# Substitutions in a minibinder against a DUF4154 domain-containing protein

The binder covered a largely helical surface of the DUF4154 domain-containing protein from Oceanicoccus sagamiensis, where aromatic and aliphatic side chains lay among lysines and other polar residues. All structures and binding outcomes described here were computed predictions, and none came from an experiment.

Target sequence: MALLLALVTITASTSSLAEQHTNIAELRAAYYFNALKFTRWPVEQLDSQSPLNIVLVGSDSVSDILAQKLPDYLIHGHKLSVSSLTAEQANGQSNKDLLDKAHAIYFAENTEDKYPYILGNLKRPVLTGSSIESFANHGGMVEIAYRKQSQKLVFHINTDNLKQSNISISSKLMKISNIVTDHQ

The starting design had 89 residues, arranged as two helices joined by a loop.

Starting sequence: MERKRELEIILKELLEEIRFYSNFIEASEEMLSLLKDDEDDEDNKTEEGRKEYEKLIKDFEAFANKLKKEREKYKKLFKEFYKEYIKEQ

Modelled complex:
């Protein structure tokens, strides 16, 4: 009985509103991964022989999926080196080298009260991303926001923070994103 | 009894993998569709911009195909374990 219902759910996996909402973390992880594919780093930060270094700070359903799945893929031909830190570890000096080598940092939901301090202590430009509400308004670069009205994910991108970094995001992604500025 | 419970666990895990890849494919094909709709953009009229555009298209197509191949692998495994599961009935 229960397995037969599970087989039916393969064909109707998107029919339940409750099941669709429980899948949002997988879509957020996919959107974040796709944002990385639209991103370019200067060759002095990321040469052709180096891995793309991604740091996950904190832990939530999205960061767990990213930790599990990202190492299986390439971005612009680079292998991905994925590391996880708690917010306390990201603030600590023992992990400073890892953050200094990072090309991208994803902040999990449980860092909502801590990420602004971590952002302020970064020594060099790195692509910062999160699903935390208003992340792009509070020092972040790429926010994966959920719009209840349309039931869709939307990118919020802070272009002022990107311009300071020499990291670029393709205009193709910008066109479908909500643009945020710090001074407007 | 114990094998039937093990098969239920395996089948549930395989369904989760299939769902993951299906969501990832959907998101990636949405991005590919947006890229294809933007072919005539001014940024694509320069030589550098056209090369970047074509590389993005190629990269997203290859990525979506890889995800589909992974999903098919899990679908085949599901069918194999499901055949065993119904024999344990």
């Amino acid at each position: 009985m229960a397995l037969l219902l599970a087989l039916v759910t393969i064909t109707a996996s998107t029919s339940s509103l409750a099941e669709q909402h429980t899948n949002i973390a997988e879509l957020r992880a996919a959107y974040y991964f796709n944002a990385l594919k639209f991103t370019r780093w200067p060759v002095e930060q990321l040469d052709s022989q180096s891995p793309l270094n991604i740091v996950l700070v904190g832990s939530d359903s999205v960061s767990d999926i990213l930790a599990q799945k990202l190492p299986d893929y390439l971005i612009h031909g680079h292998k991905l080196s994925v590391s996880s830190l708690t917010a306390e570890q990201a603030n600590g000096q023992s992990n400073k080298d890892l953050l200094d080598k990072a090309h991208a940092i994803y902040f999990a939901e449980n860092t909502e009260d801590k990420y602004p301090y971590i952002l302020g202590n970064l020594k060099r430009p790195v692509l910062t991303g999160s699903s935390i509400e208003s992340f792009a308004n509070h020092g972040g670069m790429v926010e994966i926001a959920y719009r209840k009205q349309s039931q869709k994910l939307v990118f919020h991108i802070n272009t002022d923070n990107l311009k300071q970094s020499n990291i670029s995001i393709s205009s193709k992604l910008m066109k479908i994103s909500n643009i945020v500025t710090d001074h407007q | 009894m114990e094998r039937k419970r093990e098969l239920e666990i395996i089948l549930k895990e395989l369904l989760e993998e299939i769902r993951f890849y299906s969501n990832f494919i959907e998101a990636s094909e949405e991005m590919l569709s947006l890229l294809k709709d933007d072919e005539d953009d001014e940024d694509n009229k320069t030589e550098e911009g056209r090369k970047e555009y074509e590389k993005l298209i190629k990269d997203f197509e290859a990525f979506a195909n890889k995800l589909k191949k992974e999903r098919e692998k899990y679908k085949k495994l599901f069918k194999e374990f499901y055949k065993e599961y119904i024999k344990e009935q």

Each step modified the parent, meaning the best design up to that point, and was compared with it.

## Step 1: Asp43 to Glu

With Asp43 changed to Glu in the binder's loop, the complex was predicted to be more stable. Glutamate kept the hydrogen bond to target Ser171 and added a salt bridge to target Lys172, probably because its extra methylene gave the carboxylate more reach. The substitution was carried forward.

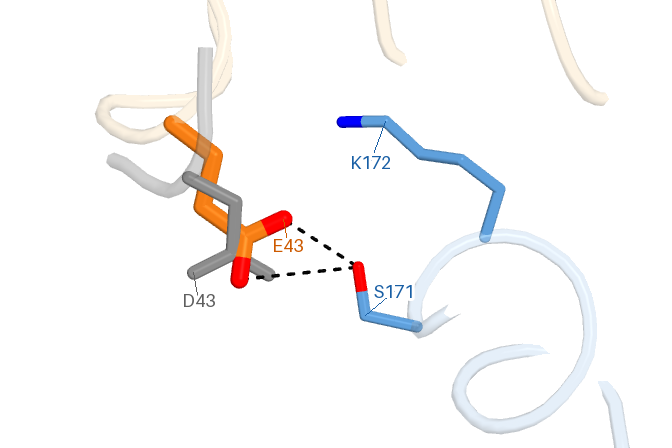
Asp43 to Glu beside target Ser171 and Lys172, with the old side chain in gray, the new one in orange and target residues in blue. The close-ups each come from a single predicted structure, whose polar contacts are dashed; a bond that most other predictions lack is treated as absent in the text.

## Step 2: Met31 to His

What Met31 to His did was reduce predicted binding. From the first helix, methionine had rested against target Tyr31, Asn34, Phe38 and Ile176. Histidine, in a different pose, hydrogen-bonded to Tyr31 and Asn34 and touched target Phe155, but left Phe38 and Ile176. This mostly nonpolar patch seemed to suit the flexible methionine, which was retained.

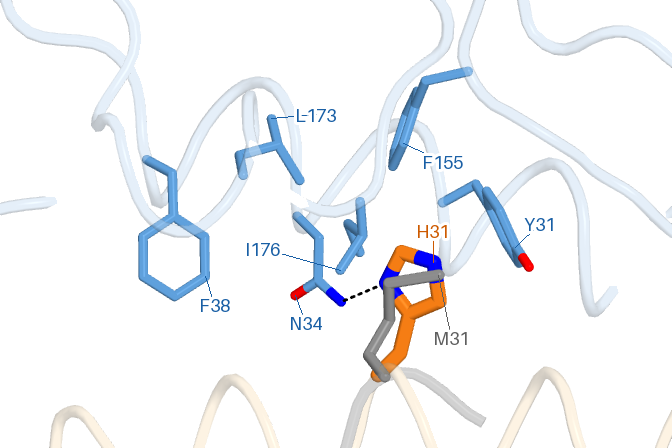
Met31 to His among target Tyr31, Asn34, Phe38, Phe155, Leu173 and Ile176.

## Step 3: Asp41 to Asn and Phe60 to Tyr

With Asp41 to Asn and Phe60 to Tyr, modelled binding came out far weaker than for the parent. Loop residue Asp41 had paired with target Lys172 and Lys175, while Phe60, in the second helix, had lain against target Asn34, Lys37 and Phe38. The variant could not be placed reliably, and the effects of the lost charge and the added hydroxyl could not be separated.

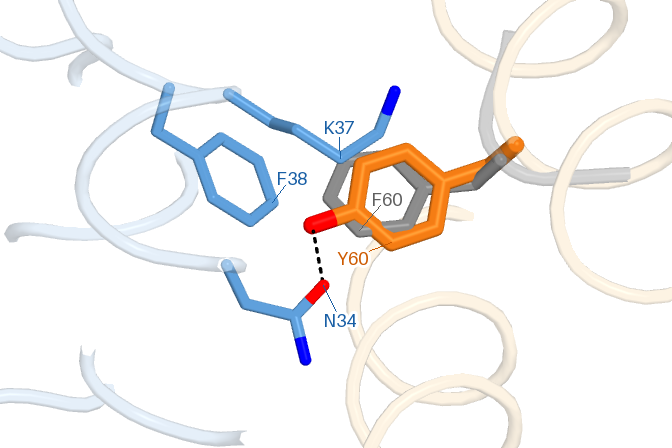
Phe60 to Tyr beside target Asn34, Lys37 and Phe38.

## Step 4: Asn44 to Leu

Asn44 to Leu was computed to be a large impairment. The loop asparagine had hydrogen-bonded to target Lys172, whereas leucine found no lasting partner, and contacts along the first helix were rearranged. A polar group appeared useful beside this lysine, perhaps also for shaping the loop.

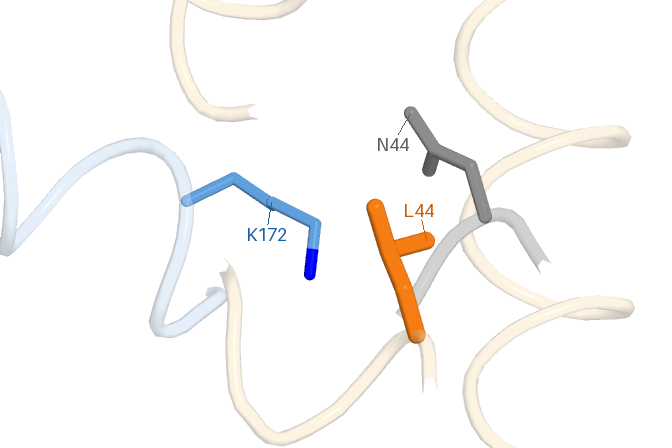
Asn44 to Leu near target Lys172.

## Step 5: Phe78 to Met and Lys79 to Arg

Once the binder acquired Phe78 to Met and Lys79 to Arg, the complex was expected to be about as stable as before. Methionine gave up the phenylalanine's contact with target Leu7, and position 79 engaged the target in neither form. This end of the second helix seemed to contribute little, and the parent was kept.

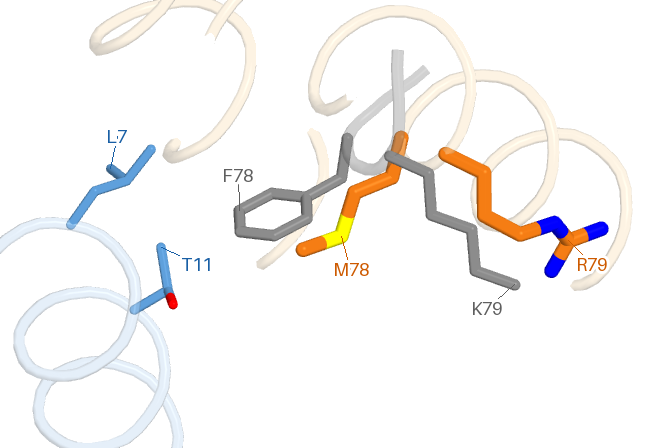
Phe78 to Met and Lys79 to Arg, with target Leu7 and Thr11.

## Step 6: Met31 to Pro and Glu43 to Arg

The joint effect of Met31 to Pro and Glu43 to Arg was to reduce predicted binding sharply. No reliable pose emerged. Proline may have distorted the first helix where methionine had met target Tyr31 and Phe38, and arginine may have been repelled by target Lys172, the glutamate's former partner. Either could have been responsible.

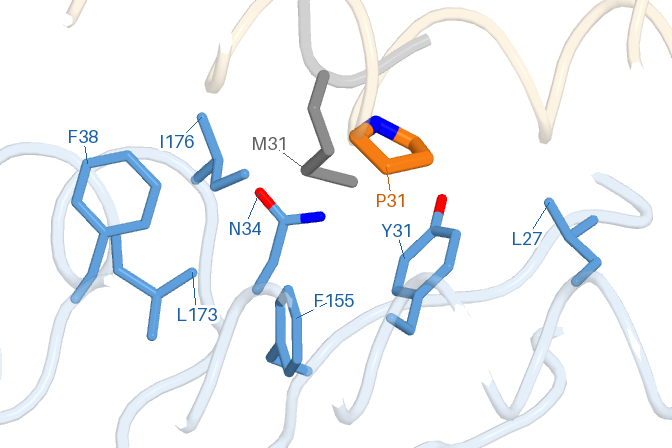
Met31 to Pro among target Tyr31, Asn34, Phe38, Phe155 and Ile176.

## Step 7: Glu17 to Arg

With Glu17 to Arg, computed binding came out about equal to the parent's. The salt bridge from the first helix to target Lys69 disappeared, and arginine made no persistent contact in its place. The ion pair was probably worth little, as is common when water competes for the charges. Glu17 stayed.

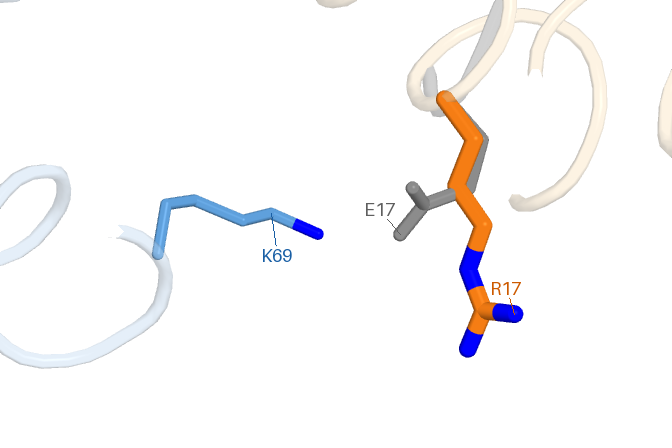
Glu17 to Arg near target Lys69.

## Step 8: Glu17 to Asp and Leu56 to Val

Glu17 to Asp with Leu56 to Val amounted to a large predicted impairment. Aspartate still paired with target Lys69 and valine still touched target Phe38, but the binder shifted. Its Met31 lost target Ile176, and its Asp38 lost the salt bridge to target Lys172. The shorter side chains may have kept their partners at the expense of the wider fit, although neither was tested alone.

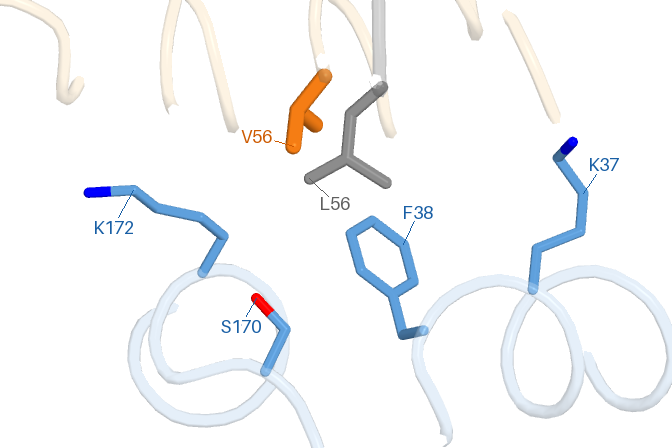
Leu56 to Val with target Lys37, Phe38, Ser170 and Lys172.

## Step 9: Ala27 to Val

When the binder acquired Ala27 to Val, the modelled complex became more stable. From the first helix, alanine had touched only target Tyr31, while valine reached target Ala30 as well. Nearby, binder Phe24 regained contact with target Phe33. The added methyl groups plausibly filled a small nonpolar gap, and Val27 entered the parent.

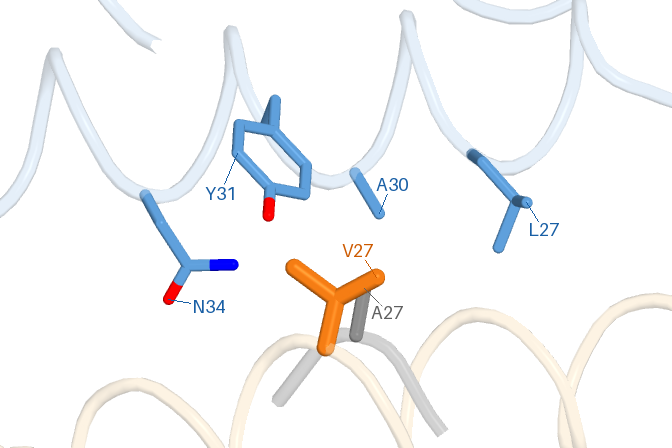
Ala27 to Val beside target Leu27, Ala30, Tyr31 and Asn34.

## Step 10: Phe60 to Tyr

What Phe60 to Tyr did on its own was weaken predicted binding. The ring stayed against target Lys37 and Phe38, and a hydrogen bond replaced the packing on target Asn34, but binder Leu56 lost contact with Phe38. The new bond apparently did not repay the cost of accommodating a hydroxyl, so Phe60 remained.

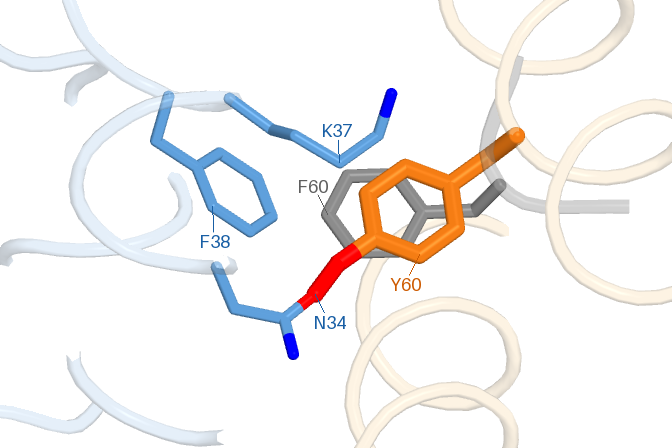
Phe60 to Tyr with target Asn34, Lys37 and Phe38.

## Step 11: Asp59 to Tyr

With Asp59 to Tyr, predicted binding came out far weaker than for the parent. The aspartate, in the second helix, had only grazed target Lys37. The variant adopted another pose, in which tyrosine brushed target Glu26, Lys69 and Tyr73. A bulky neutral ring may have fitted the original site poorly, but the sparse contacts did not explain so large a loss.

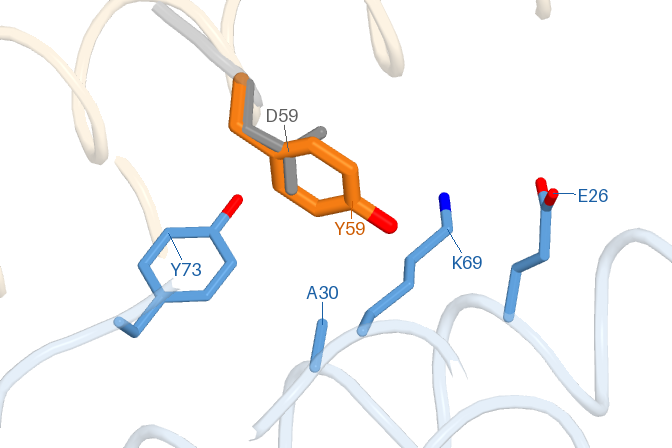
Asp59 to Tyr, with the old binder laid onto the new pose, near target Glu26, Ala30, Lys69 and Tyr73.

## Step 12: Ile86 to Leu

Ile86 to Leu was predicted to make essentially no difference. Neither isomer held a contact with the target from this position near the binder's C terminus. Some packing moved among target Leu3, Ala6, Leu7 and Ile10 without evident benefit, and the substitution was not adopted.

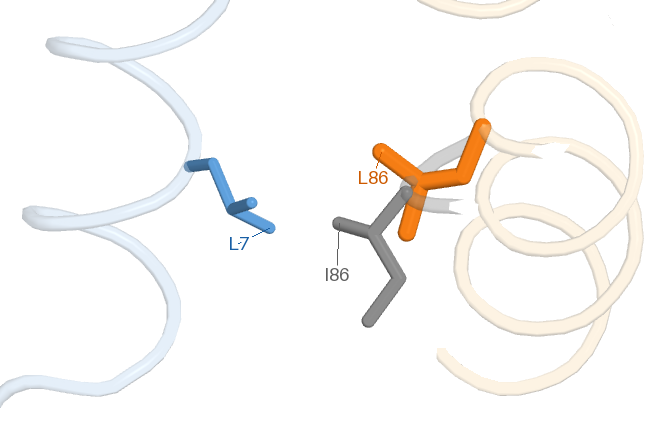
Ile86 to Leu, with target Leu7.

## Step 13: Asp38 to Arg and Asp59 to Glu

Given Asp38 to Arg and Asp59 to Glu, the complex was computed to be about as stable as before. In the first helix, arginine gave up the salt bridges to target Lys172 and Lys175 and put a positive charge beside the latter. Glu59 gained a salt bridge to target Lys37 and hydrogen bonds to target His76. A loss and a gain may have cancelled, and the parent was unchanged.

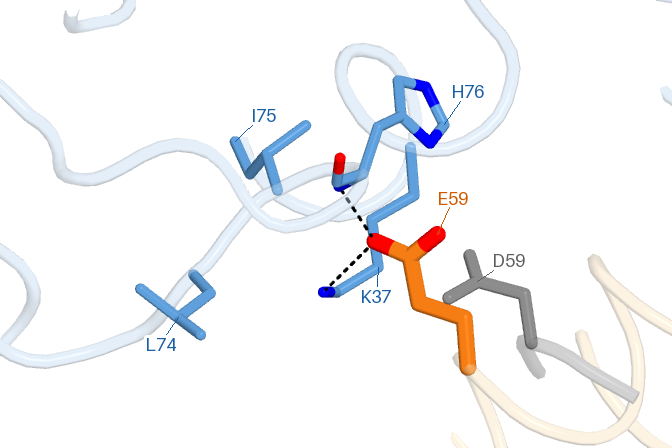
Asp59 to Glu beside target Lys37, Leu74, Ile75 and His76.

## Step 14: Asp41 to Ala

Asp41 to Ala essentially left modelled binding as it was. Alanine could not maintain the salt bridges to target Lys172 and Lys175, but binder Glu43 formed one with Lys175. Neighbouring acids thus seemed able to cover for each other. The parent kept Asp41.

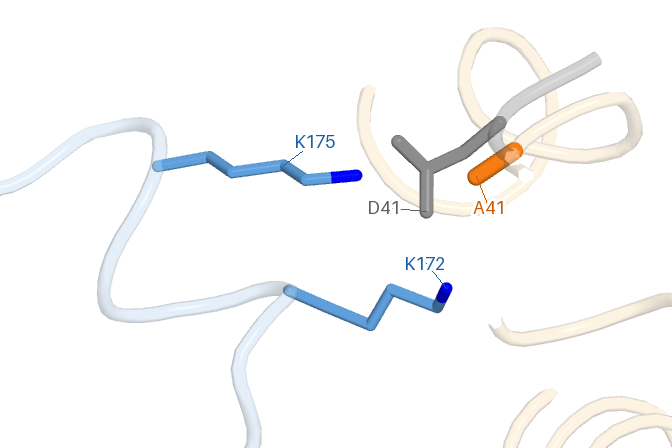
Asp41 to Ala near target Lys172 and Lys175.

## Step 15: Lys4 to Arg and Glu26 to Gln

With Lys4 to Arg and Glu26 to Gln in the binder's first helix, expected binding came out level with the parent's. Arginine lost the lysine's contact with target Leu3, and glutamine only skimmed target Leu27 where glutamate had had no regular partner. Both positions appeared peripheral, and neither change was kept.

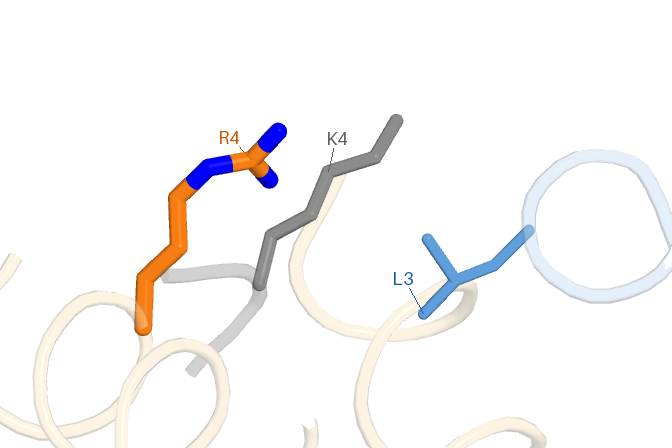
Lys4 to Arg near target Leu3.

## Step 16: Phe20 to Leu and Met31 to Phe

Phe20 to Leu with Met31 to Phe was a severe predicted impairment. The pose changed, moving binder position 20 from target Glu26, Ile65 and Lys69 to target Gln20 and Gln151. Binder Phe31 kept the contacts with target Tyr31, Asn34 and Phe155 but lost Phe38. Less bulk at one site, a rigid ring at the other, or both may have unseated the helix.

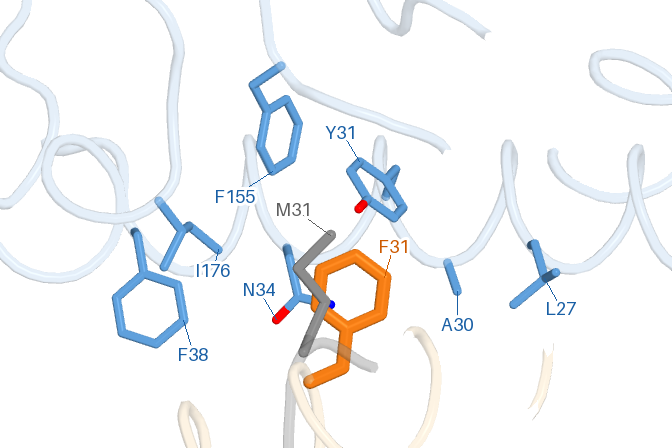
Met31 to Phe among target Tyr31, Asn34, Phe38, Phe155 and Ile176.

## Step 17: Ser28 to Asn and Asp59 to Glu

After the binder acquired Ser28 to Asn and Asp59 to Glu, the complex was predicted to be more stable. Serine had scarcely reached target Asn34 from the first helix, whereas asparagine hydrogen-bonded to target Lys37. Glu59 lay against that lysine, which aspartate had only grazed, and hydrogen-bonded to the backbone and side chain of target His76. Longer polar side chains probably spanned the gap better, though neither substitution was isolated. Both were carried forward.

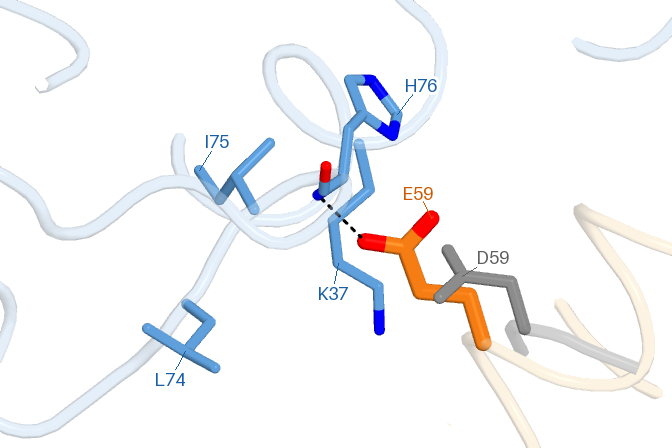
Asp59 to Glu with target Lys37, Leu74, Ile75 and His76.

## Step 18: Lys55 to His and Phe63 to His

What Lys55 to His and Phe63 to His did together was strengthen predicted binding. In the second helix, Lys55 had held a positive charge near target Arg40, whereas His55 hydrogen-bonded to target Arg40 and His76. His63 kept the phenylalanine's packing on target Phe33 and Lys37, lost Tyr73, and added hydrogen bonds to Lys37 and the backbone of target Leu74. Relief of repulsion and the new polar contacts may each have contributed, and both substitutions were kept.

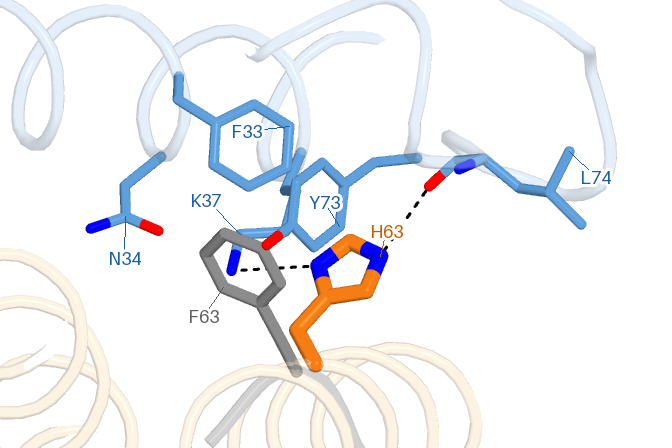
Phe63 to His among target Phe33, Asn34, Lys37, Tyr73 and Leu74.

## The resulting design and the target's preferences

The best design combined Ala27 to Val, Ser28 to Asn, Asp43 to Glu, Lys55 to His, Asp59 to Glu and Phe63 to His. It was predicted to bind far better than the starting design, with a confidently modelled interface.

Final sequence: MERKRELEIILKELLEEIRFYSNFIEVNEEMLSLLKDDEDDEENKTEEGRKEYEHLIKEFEAHANKLKKEREKYKKLFKEFYKEYIKEQ

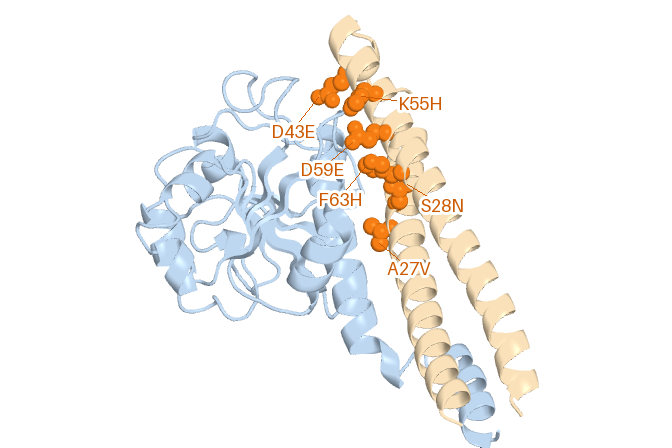
The final complex, with the target in pale blue, the binder in pale orange and side chains that differ from the start as orange spheres.

The predictions favored a closely fitted nonpolar center against the target helix bearing Ala30, Tyr31, Phe33 and Phe38. The binder supplied it through a small branched residue at 27, a flexible methionine at 31 and phenylalanine at 60, accompanied by Phe20, Phe24 and Leu56.

Around that center, they favored polar side chains long enough to meet their partners. Binder Asn28, His55, Glu59 and His63 formed a hydrogen-bond network with target Lys37, Arg40 and the loop from Leu74 to His76. An acidic binder loop, with Glu43 and the neutral Asn44, suited target Ser171, Lys172 and Lys175. Individual salt bridges from binder positions 17 and 41 appeared dispensable, and the changes tried near the termini mattered little.

The predictions disfavored histidine at binder position 31, leucine at 44 and tyrosine at 59 or 60. They also disfavored the paired changes that replaced Met31 or shortened Glu17 and Leu56. An added hydrogen bond was not enough where the central packing was disturbed.